# Shaping a nanobody against a PIN family toxin

A phenylalanine sits in a loop near the start of the target chain, offering a binder a flat, nonpolar ring. The target is the PIN family toxin component of a toxin-antitoxin system from a Chloroflexota bacterium, and the binder is a nanobody. Every structure and outcome here is a computational prediction, and none comes from an assay.

Target sequence: MTKFVTAVFDTNILVRLRLAKSKAIRKLWDALLAGEFELITSESILAELDRVLHYPRIFDSNRLSDESVAEFIDTLRRKAVLIEELYEVWRVDEDETDNMFLAAALETYADYLVSEDKHLRAIKYYHGVQIVGLAQFQKEIGL

Starting nanobody: DVQLQASGGGSVQAGGSLRLSCVASQNVFSLNLGGWYRQVPGSQRERVALISISKTGPAGSVEGRFTISRDNAKNSIYLQMNNLKPEDSAVYYCRALSKRLYWGQGTQVTVSS

Modelled complex:
């Protein structure tokens, strides 16, 4: 509870935060805004998020607008610790997207990388970073 | 470019106290994640304490003994270390995580029995 918790979220978790379709996700968003944990993100991660939120199956199906996407990303810039440079890590397989999140977590000594990706979840623990799903992360921060 | 300068290390007997200082060449601690880490030879750096705009807290094995603080007017963060133990002997590094990751050069802390 009083622990200082830091985490990197993958793109799919960030998309779920924007869409806010479950009570669990909305509670997680409120926890971020309240500073109950520190989200670490990067310009590369936010650029990926912007691109993914503009996919028709997400953008059109959820009636998003350019303004609402921009506002969400700006909120993340204000509430998260935003790193500009990504470190290159050539320690895992060649999936560039997975490397981006793991690199951010490793270089910042984050406690968690939060992802539902089966590839990342199968690693479980890598050099001090715990790779967990959403439900486990919420439990760790007392939600 | 941001430069961080850590100081305040030294030798002290077990049970003693030290205060470490980290001065930044510009204002990086007021809006970003600051912190202290430590390392003994042959080991990975271990997180000691973090400070952000909304939250402060020591981490891990030093809970209750170490306190991190910030003075934005001096572009500085501090680590107050109380009730020091021989296992606290290490090189202590300050860090600023902003748009880039910045590390200070270390300051040695040696705690004798």

Numbering runs sequentially along each chain, not by an antibody scheme. The phenylalanine is target F4, and binder L33, L50 and K55 lie against it at the outset. The binder's CDR3 loop runs past target V81 to E84, while its framework meets target Y109 and D111. Each variant is compared with its parent, the best design up to that point.

## R95->Y, K99->N and L101->P

What happens when CDR3 takes R95->Y, K99->N and L101->P? The variant is a better predicted binder and becomes the parent.

Binder Y95 hydrogen-bonds to the backbone of target T108, as the arginine did, and N99 preserves the backbone pairing with target E84. Neither contact, it seems, needs a positive charge. P101 meets target E107 where the leucine met Y87, and binder L33 loses target V81. Proline may stiffen the loop, but no single substitution can take the credit.

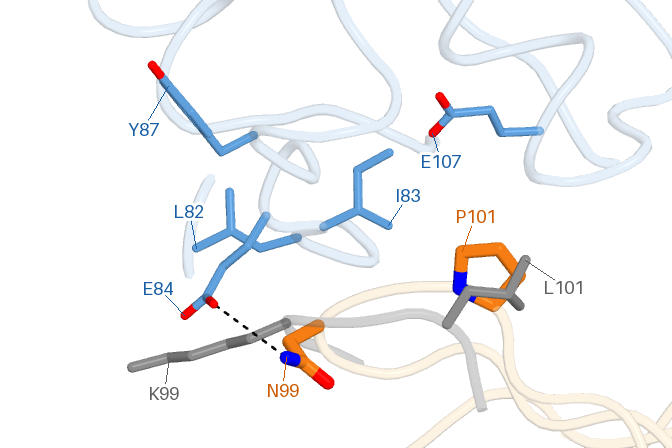
K99->N and L101->P near target E84, Y87 and E107, with old side chains gray, new ones orange and target residues blue. Each close-up shows one of several predicted models, with close polar atoms joined by dashes; the text counts only contacts that most of the models share.

## G57->N, S98->R and N99->D

How does G57->N in CDR2 fare with S98->R and N99->D in CDR3? The variant comes out far behind in the prediction.

The model cannot place it reliably, so only the parent's contacts can guide us. Binder G57 grazes target F4, and S98 grazes target V81 to I83, where arginine might not fit. Aspartate at 99 would put a negative charge beside target E84, a plausible source of repulsion.

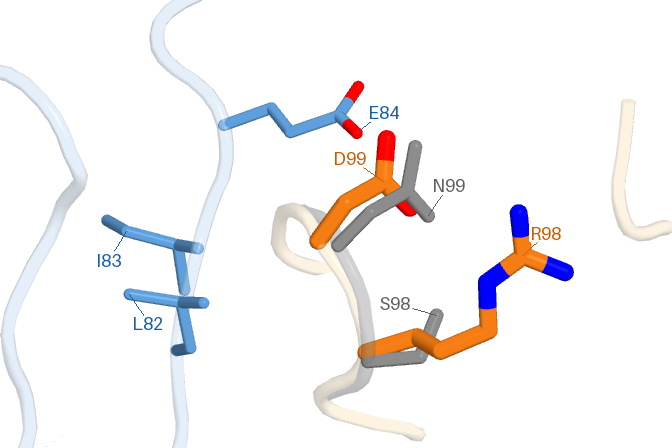
N99->D and S98->R laid onto the parent's pose, beside target L82, I83 and E84.

## Y95->S and L97->F

What about Y95->S with L97->F, both in CDR3? The pair is predicted to diminish binding sharply, and no dependable pose emerges.

In the parent, binder L97 nestles among target I40, V81, I83 and T108. A rigid aromatic ring may be too large for this mostly nonpolar patch, while serine at 95 may be too short to reach the target T108 backbone.

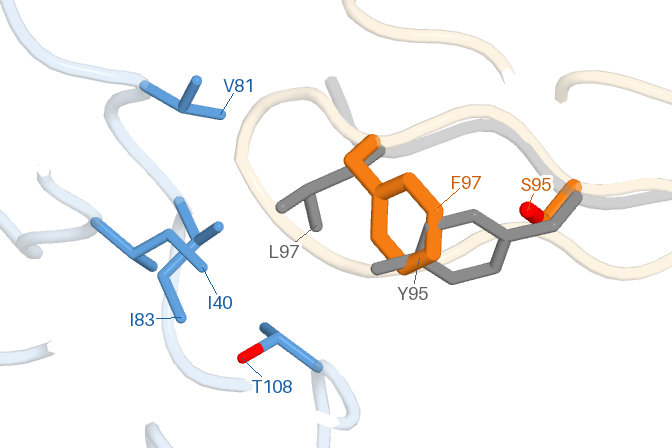
L97->F and Y95->S laid onto the parent's pose, among target I40, V81, I83 and T108.

## I51->V, G57->N and N99->D

Suppose I51->V in CDR2 accompanies G57->N and N99->D: what then? This variant is much less likely to bind, by the model, which finds no convincing placement.

Binder I51 only brushes target F4, and valine is a modest trim. Suspicion falls on the two substitutions shared with the earlier variant: a side chain replacing glycine near target F4, and an acid beside target E84.

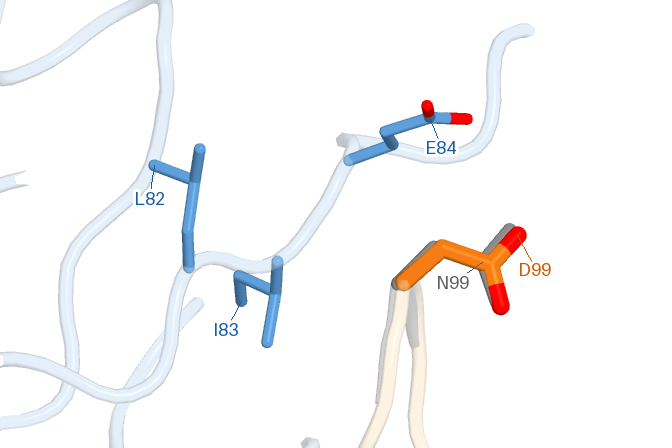
N99->D laid onto the parent's pose, next to target L82, I83 and E84.

## K55->L and N99->I

Where do K55->L in CDR2 and N99->I in CDR3 lead? The combination is computed to be strongly unfavorable, leaving the pose uncertain.

Binder K55 lies against target F4 and hydrogen-bonds to the backbone of target E36, which a leucine side chain cannot do. Isoleucine could in principle keep the backbone pairing with target E84, but its branched, nonpolar side chain may suit that acidic neighbor poorly.

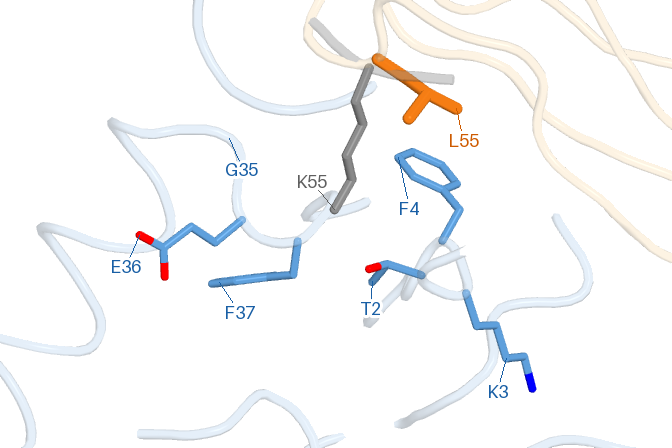
K55->L with target T2, K3, F4, G35, E36 and F37.

## N32->P and S54->V

What comes of N32->P in CDR1 with S54->V in CDR2? The variant comes out ahead in the prediction and is the new parent.

Binder N32 has no lasting contact, whereas P32 rests against target V81, adding nonpolar surface beside the patch that binder L97 occupies. Position 54 stays peripheral: serine skims target G35 and E38, and valine skims A34 and G35. The proline offers the clearer explanation, though it is never tested alone.

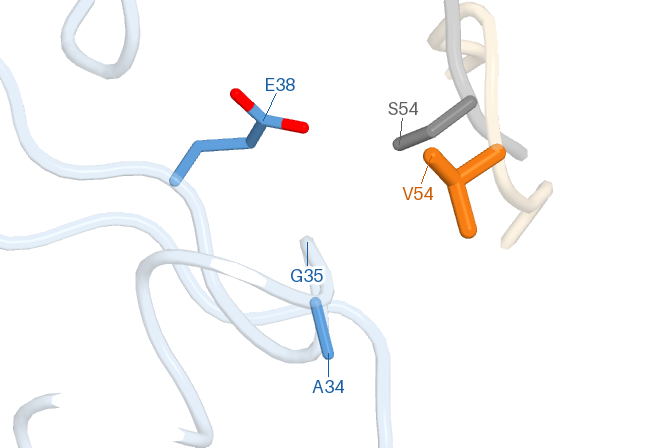
S54->V near target A34, G35 and E38.

## F29->L and S52->G

How does the design respond to F29->L in CDR1 and S52->G in CDR2? It is a far poorer predicted binder, with no trustworthy pose.

Binder S52 touches target F4 and hydrogen-bonds to target E38, and glycine removes that side chain altogether. Binder F29 has no stable contact with the target, so any part it plays is probably through the shape of its own loop.

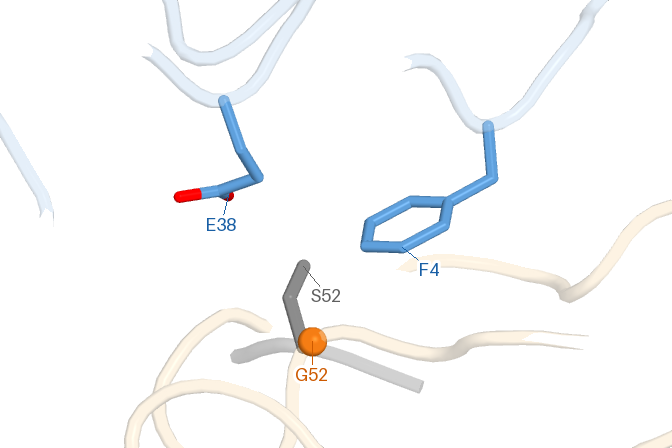
S52->G beside target F4 and E38.

## V28->I and I53->E

And V28->I in CDR1 together with I53->E in CDR2? The pair is predicted to boost binding and is carried forward.

Neither position holds a steady contact with the target, before or after. Binder V54 now settles against target G35, which may reflect a shift in CDR2, but the contacts do not otherwise explain the gain.

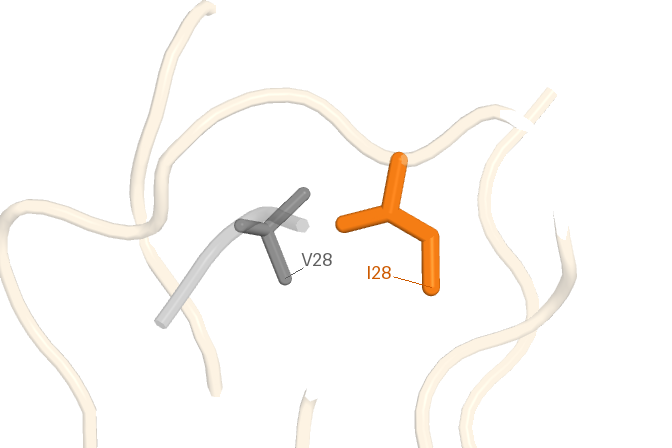
V28->I with the old binder laid onto the new pose, and no target residue close enough to draw.

## S52->G and K55->N

What if CDR2 takes both S52->G and K55->N? The variant comes out behind in the prediction.

G52 makes only glancing contact with target F4 and E38 and loses the hydrogen bond. The parent's K55 bonds to target T2 and the backbones of K3 and E36. The shorter N55 stays against target F4 and bonds to the backbones of G35 and E36. Since asparagine keeps much of lysine's role, the missing serine is the likelier cause.

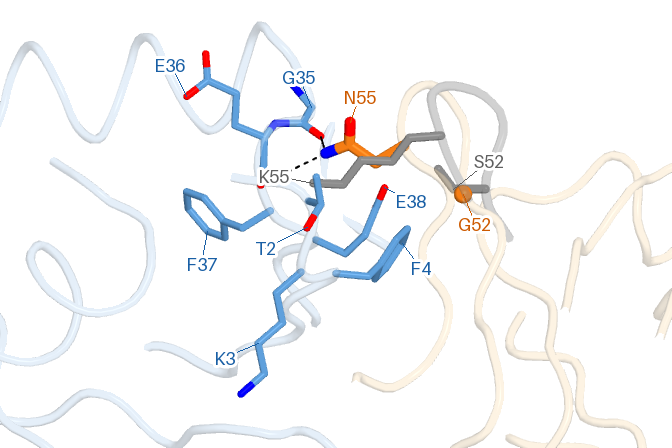
K55->N and S52->G with target T2, K3, F4 and G35 through E38.

## S52->I, S98->R and N99->V

What does the model make of S52->I in CDR2 with S98->R and N99->V in CDR3? It finds the variant much less likely to bind and cannot settle on a pose.

Isoleucine brings bulk without a hydroxyl to the space by target F4 and E38. Valine's side chain cannot supply the hydrogen bond that binder N99 now makes to target E84 alongside the backbone pairing. Arginine may again crowd target V81 to I83.

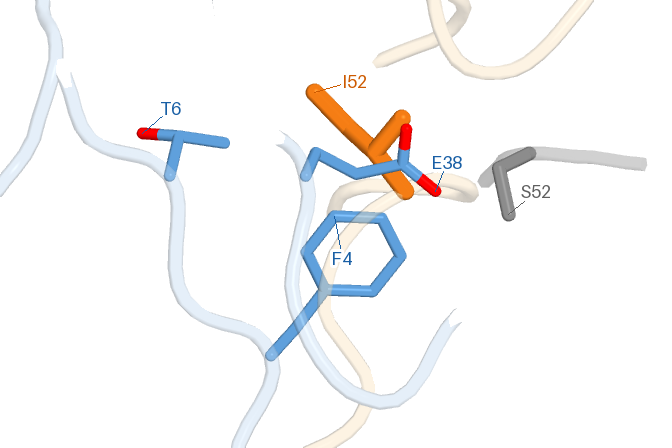
S52->I laid onto the parent's pose, near target F4, T6 and E38.

## S52->G and P58->F

How do S52->G and P58->F work together in CDR2? The variant is a poorer predicted binder.

Binder P58 just reaches target M1, while F58 forms a backbone-to-backbone hydrogen bond with target T2. G52, however, again loosens its hold on target F4 and E38. All the variants with this glycine trail their parents, suggesting that a small side chain is useful here.

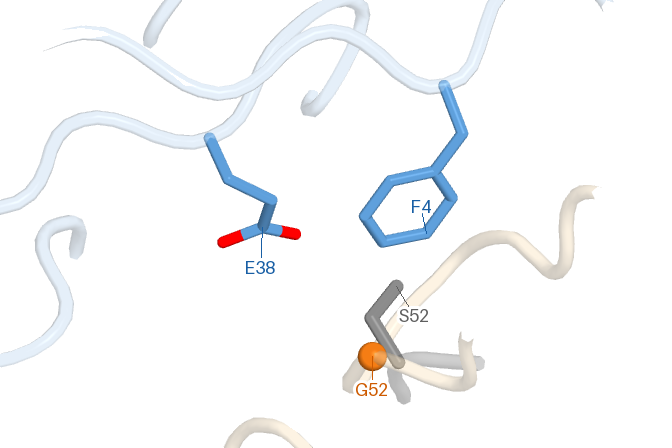
S52->G next to target F4 and E38.

## V54->Q and R100->W

What follows from V54->Q in CDR2 and R100->W in CDR3? Together they are computed to be unfavorable.

W100 leans on target L86, which the arginine only grazes, but Q54 gives up valine's contact with target G35. Binder K55 also trades a backbone hydrogen bond with target K3 for one with G35. A new hydrophobic contact does not guarantee a net gain.

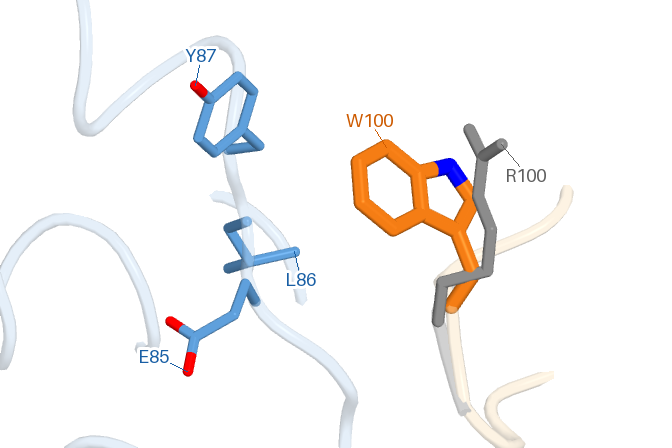
R100->W beside target E85, L86 and Y87.

## L50->I, K55->L and P101->G

What about L50->I and K55->L in CDR2, plus P101->G in CDR3? The set is predicted to diminish binding greatly, and its placement is unresolved.

Isoleucine branches closer to the backbone than leucine and may fit target F4 differently. Leucine at 55 again forfeits the side chain's hydrogen bonds. Glycine removes the ring that meets target E107 and may loosen CDR3.

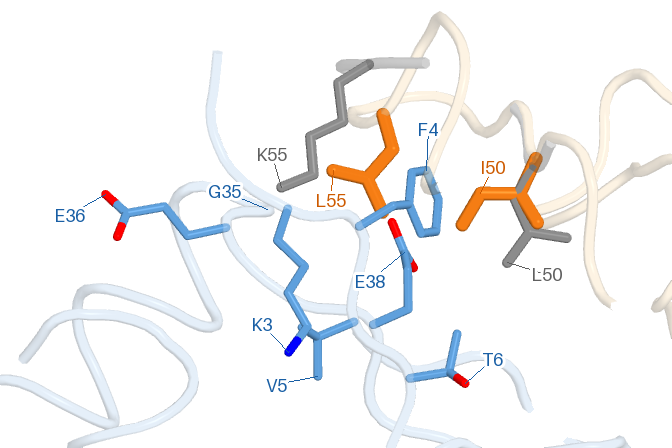
K55->L and L50->I laid onto the parent's pose, near target K3 through T6, G35, E36 and E38.

## G34->L and K55->N

Where does G34->L in CDR1 with K55->N in CDR2 leave the design? It is about level in the prediction, and the parent stays.

Binder position 34 makes no consistent contact as either residue. N55 keeps target F4 but none of lysine's hydrogen bonds, and binder V54 slips off target G35. Those bonds appear dispensable here, unless L34 compensates indirectly.

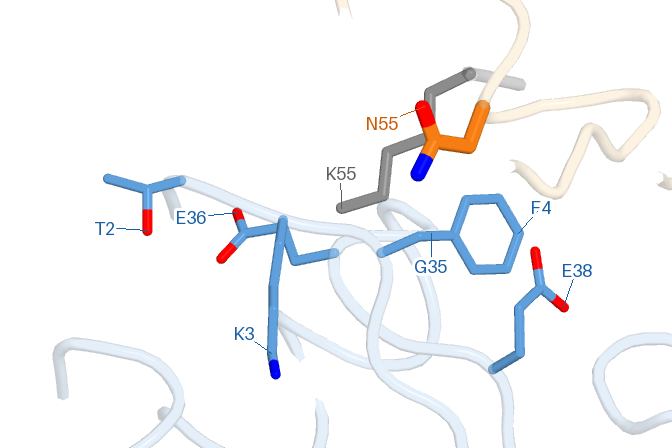
K55->N near target T2, K3, F4, G35, E36 and E38.

## G34->L, K55->N and P58->F

What happens when P58->F in CDR2 joins G34->L and K55->N? The variant is more likely to bind, by the model, and becomes the parent.

Only P58->F separates it from the previous variant, so that substitution earns credit in this setting. Yet F58, like L34, has no steady target contact, which suggests an indirect effect. Binder N55 touches target F4 and bonds to the G35 backbone, and binder Y37 gains a bond to the backbone of target Y109. Binder S52 loses its bond to target E38, so serine's value may lie more in its fit against target F4.

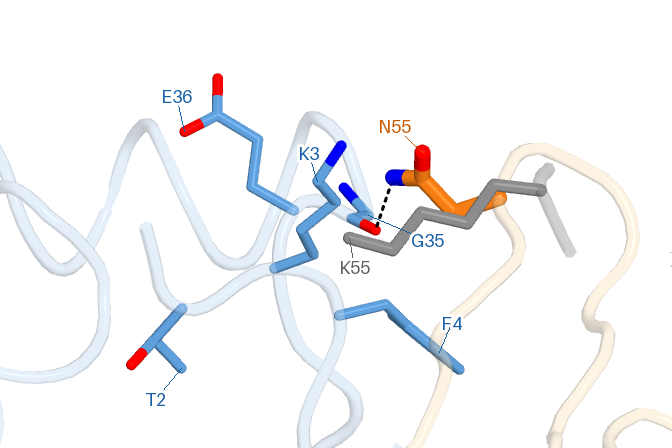
K55->N with target T2, K3, F4, G35 and E36.

## G57->F and L97->Q

How does G57->F in CDR2 fare with L97->Q in CDR3? The variant is a much poorer predicted binder, without a credible pose.

Glutamine would push a polar amide among target I40, V81, I83 and T108. Phenylalanine adds bulk near target F4, where the backbone may need glycine's flexibility. Either could account for the drop.

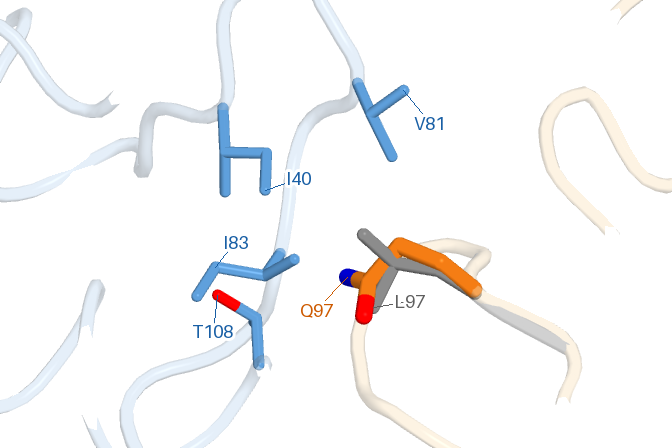
L97->Q laid onto the parent's pose, among target I40, V81, I83 and T108.

## What this target wants from a binder

The best design is the G34->L, K55->N and P58->F variant, which inherits V28->I, N32->P, I53->E, S54->V, R95->Y, K99->N and L101->P. It comes out far ahead of the start in the prediction, with a confidently modelled interface.

Final nanobody: DVQLQASGGGSVQAGGSLRLSCVASQNIFSLPLLGWYRQVPGSQRERVALISEVNTGFAGSVEGRFTISRDNAKNSIYLQMNNLKPEDSAVYYCYALSNRPYWGQGTQVTVSS

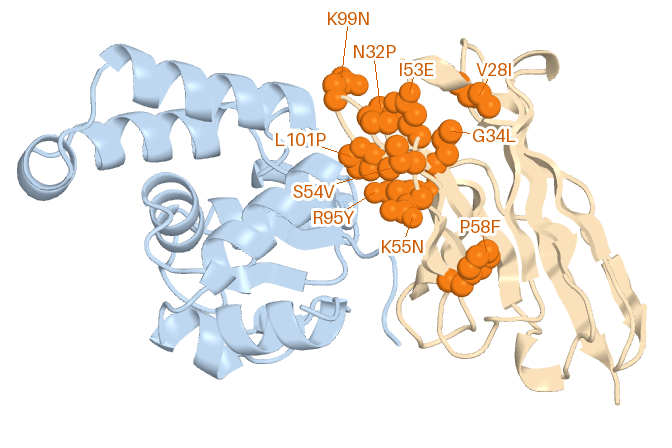
The final complex, with the target pale blue, the binder pale orange and side chains that differ from the start as orange spheres.

The predictions favor surrounding target F4 with binder leucines at 33 and 50, a small serine at 52, and a polar asparagine or lysine at 55. Binder V54 covers target G35 nearby. At the target's I40, V81, I83 and T108 patch, they favor leucine at binder 97, flanked by P32 against V81 and Y95 reaching the T108 backbone. Binder N99 suits target E84, pairing backbones and adding a neutral polar side chain, while binder R100 and P101 end up against target L86.

The framework, never varied, supplies the rest. Binder Y37, R45 and W103 gather around target Y109, binder R47 forms a salt bridge with target D111, and binder Q44 hydrogen-bonds to target H127.

The predictions disfavor variants with glycine or isoleucine at binder 52, leucine at 55, a replacement for G57, phenylalanine or glutamine at 97, arginine at 98, or an acidic or branched nonpolar residue at 99. Each of these appears only alongside other substitutions, so the individual warnings remain inferences.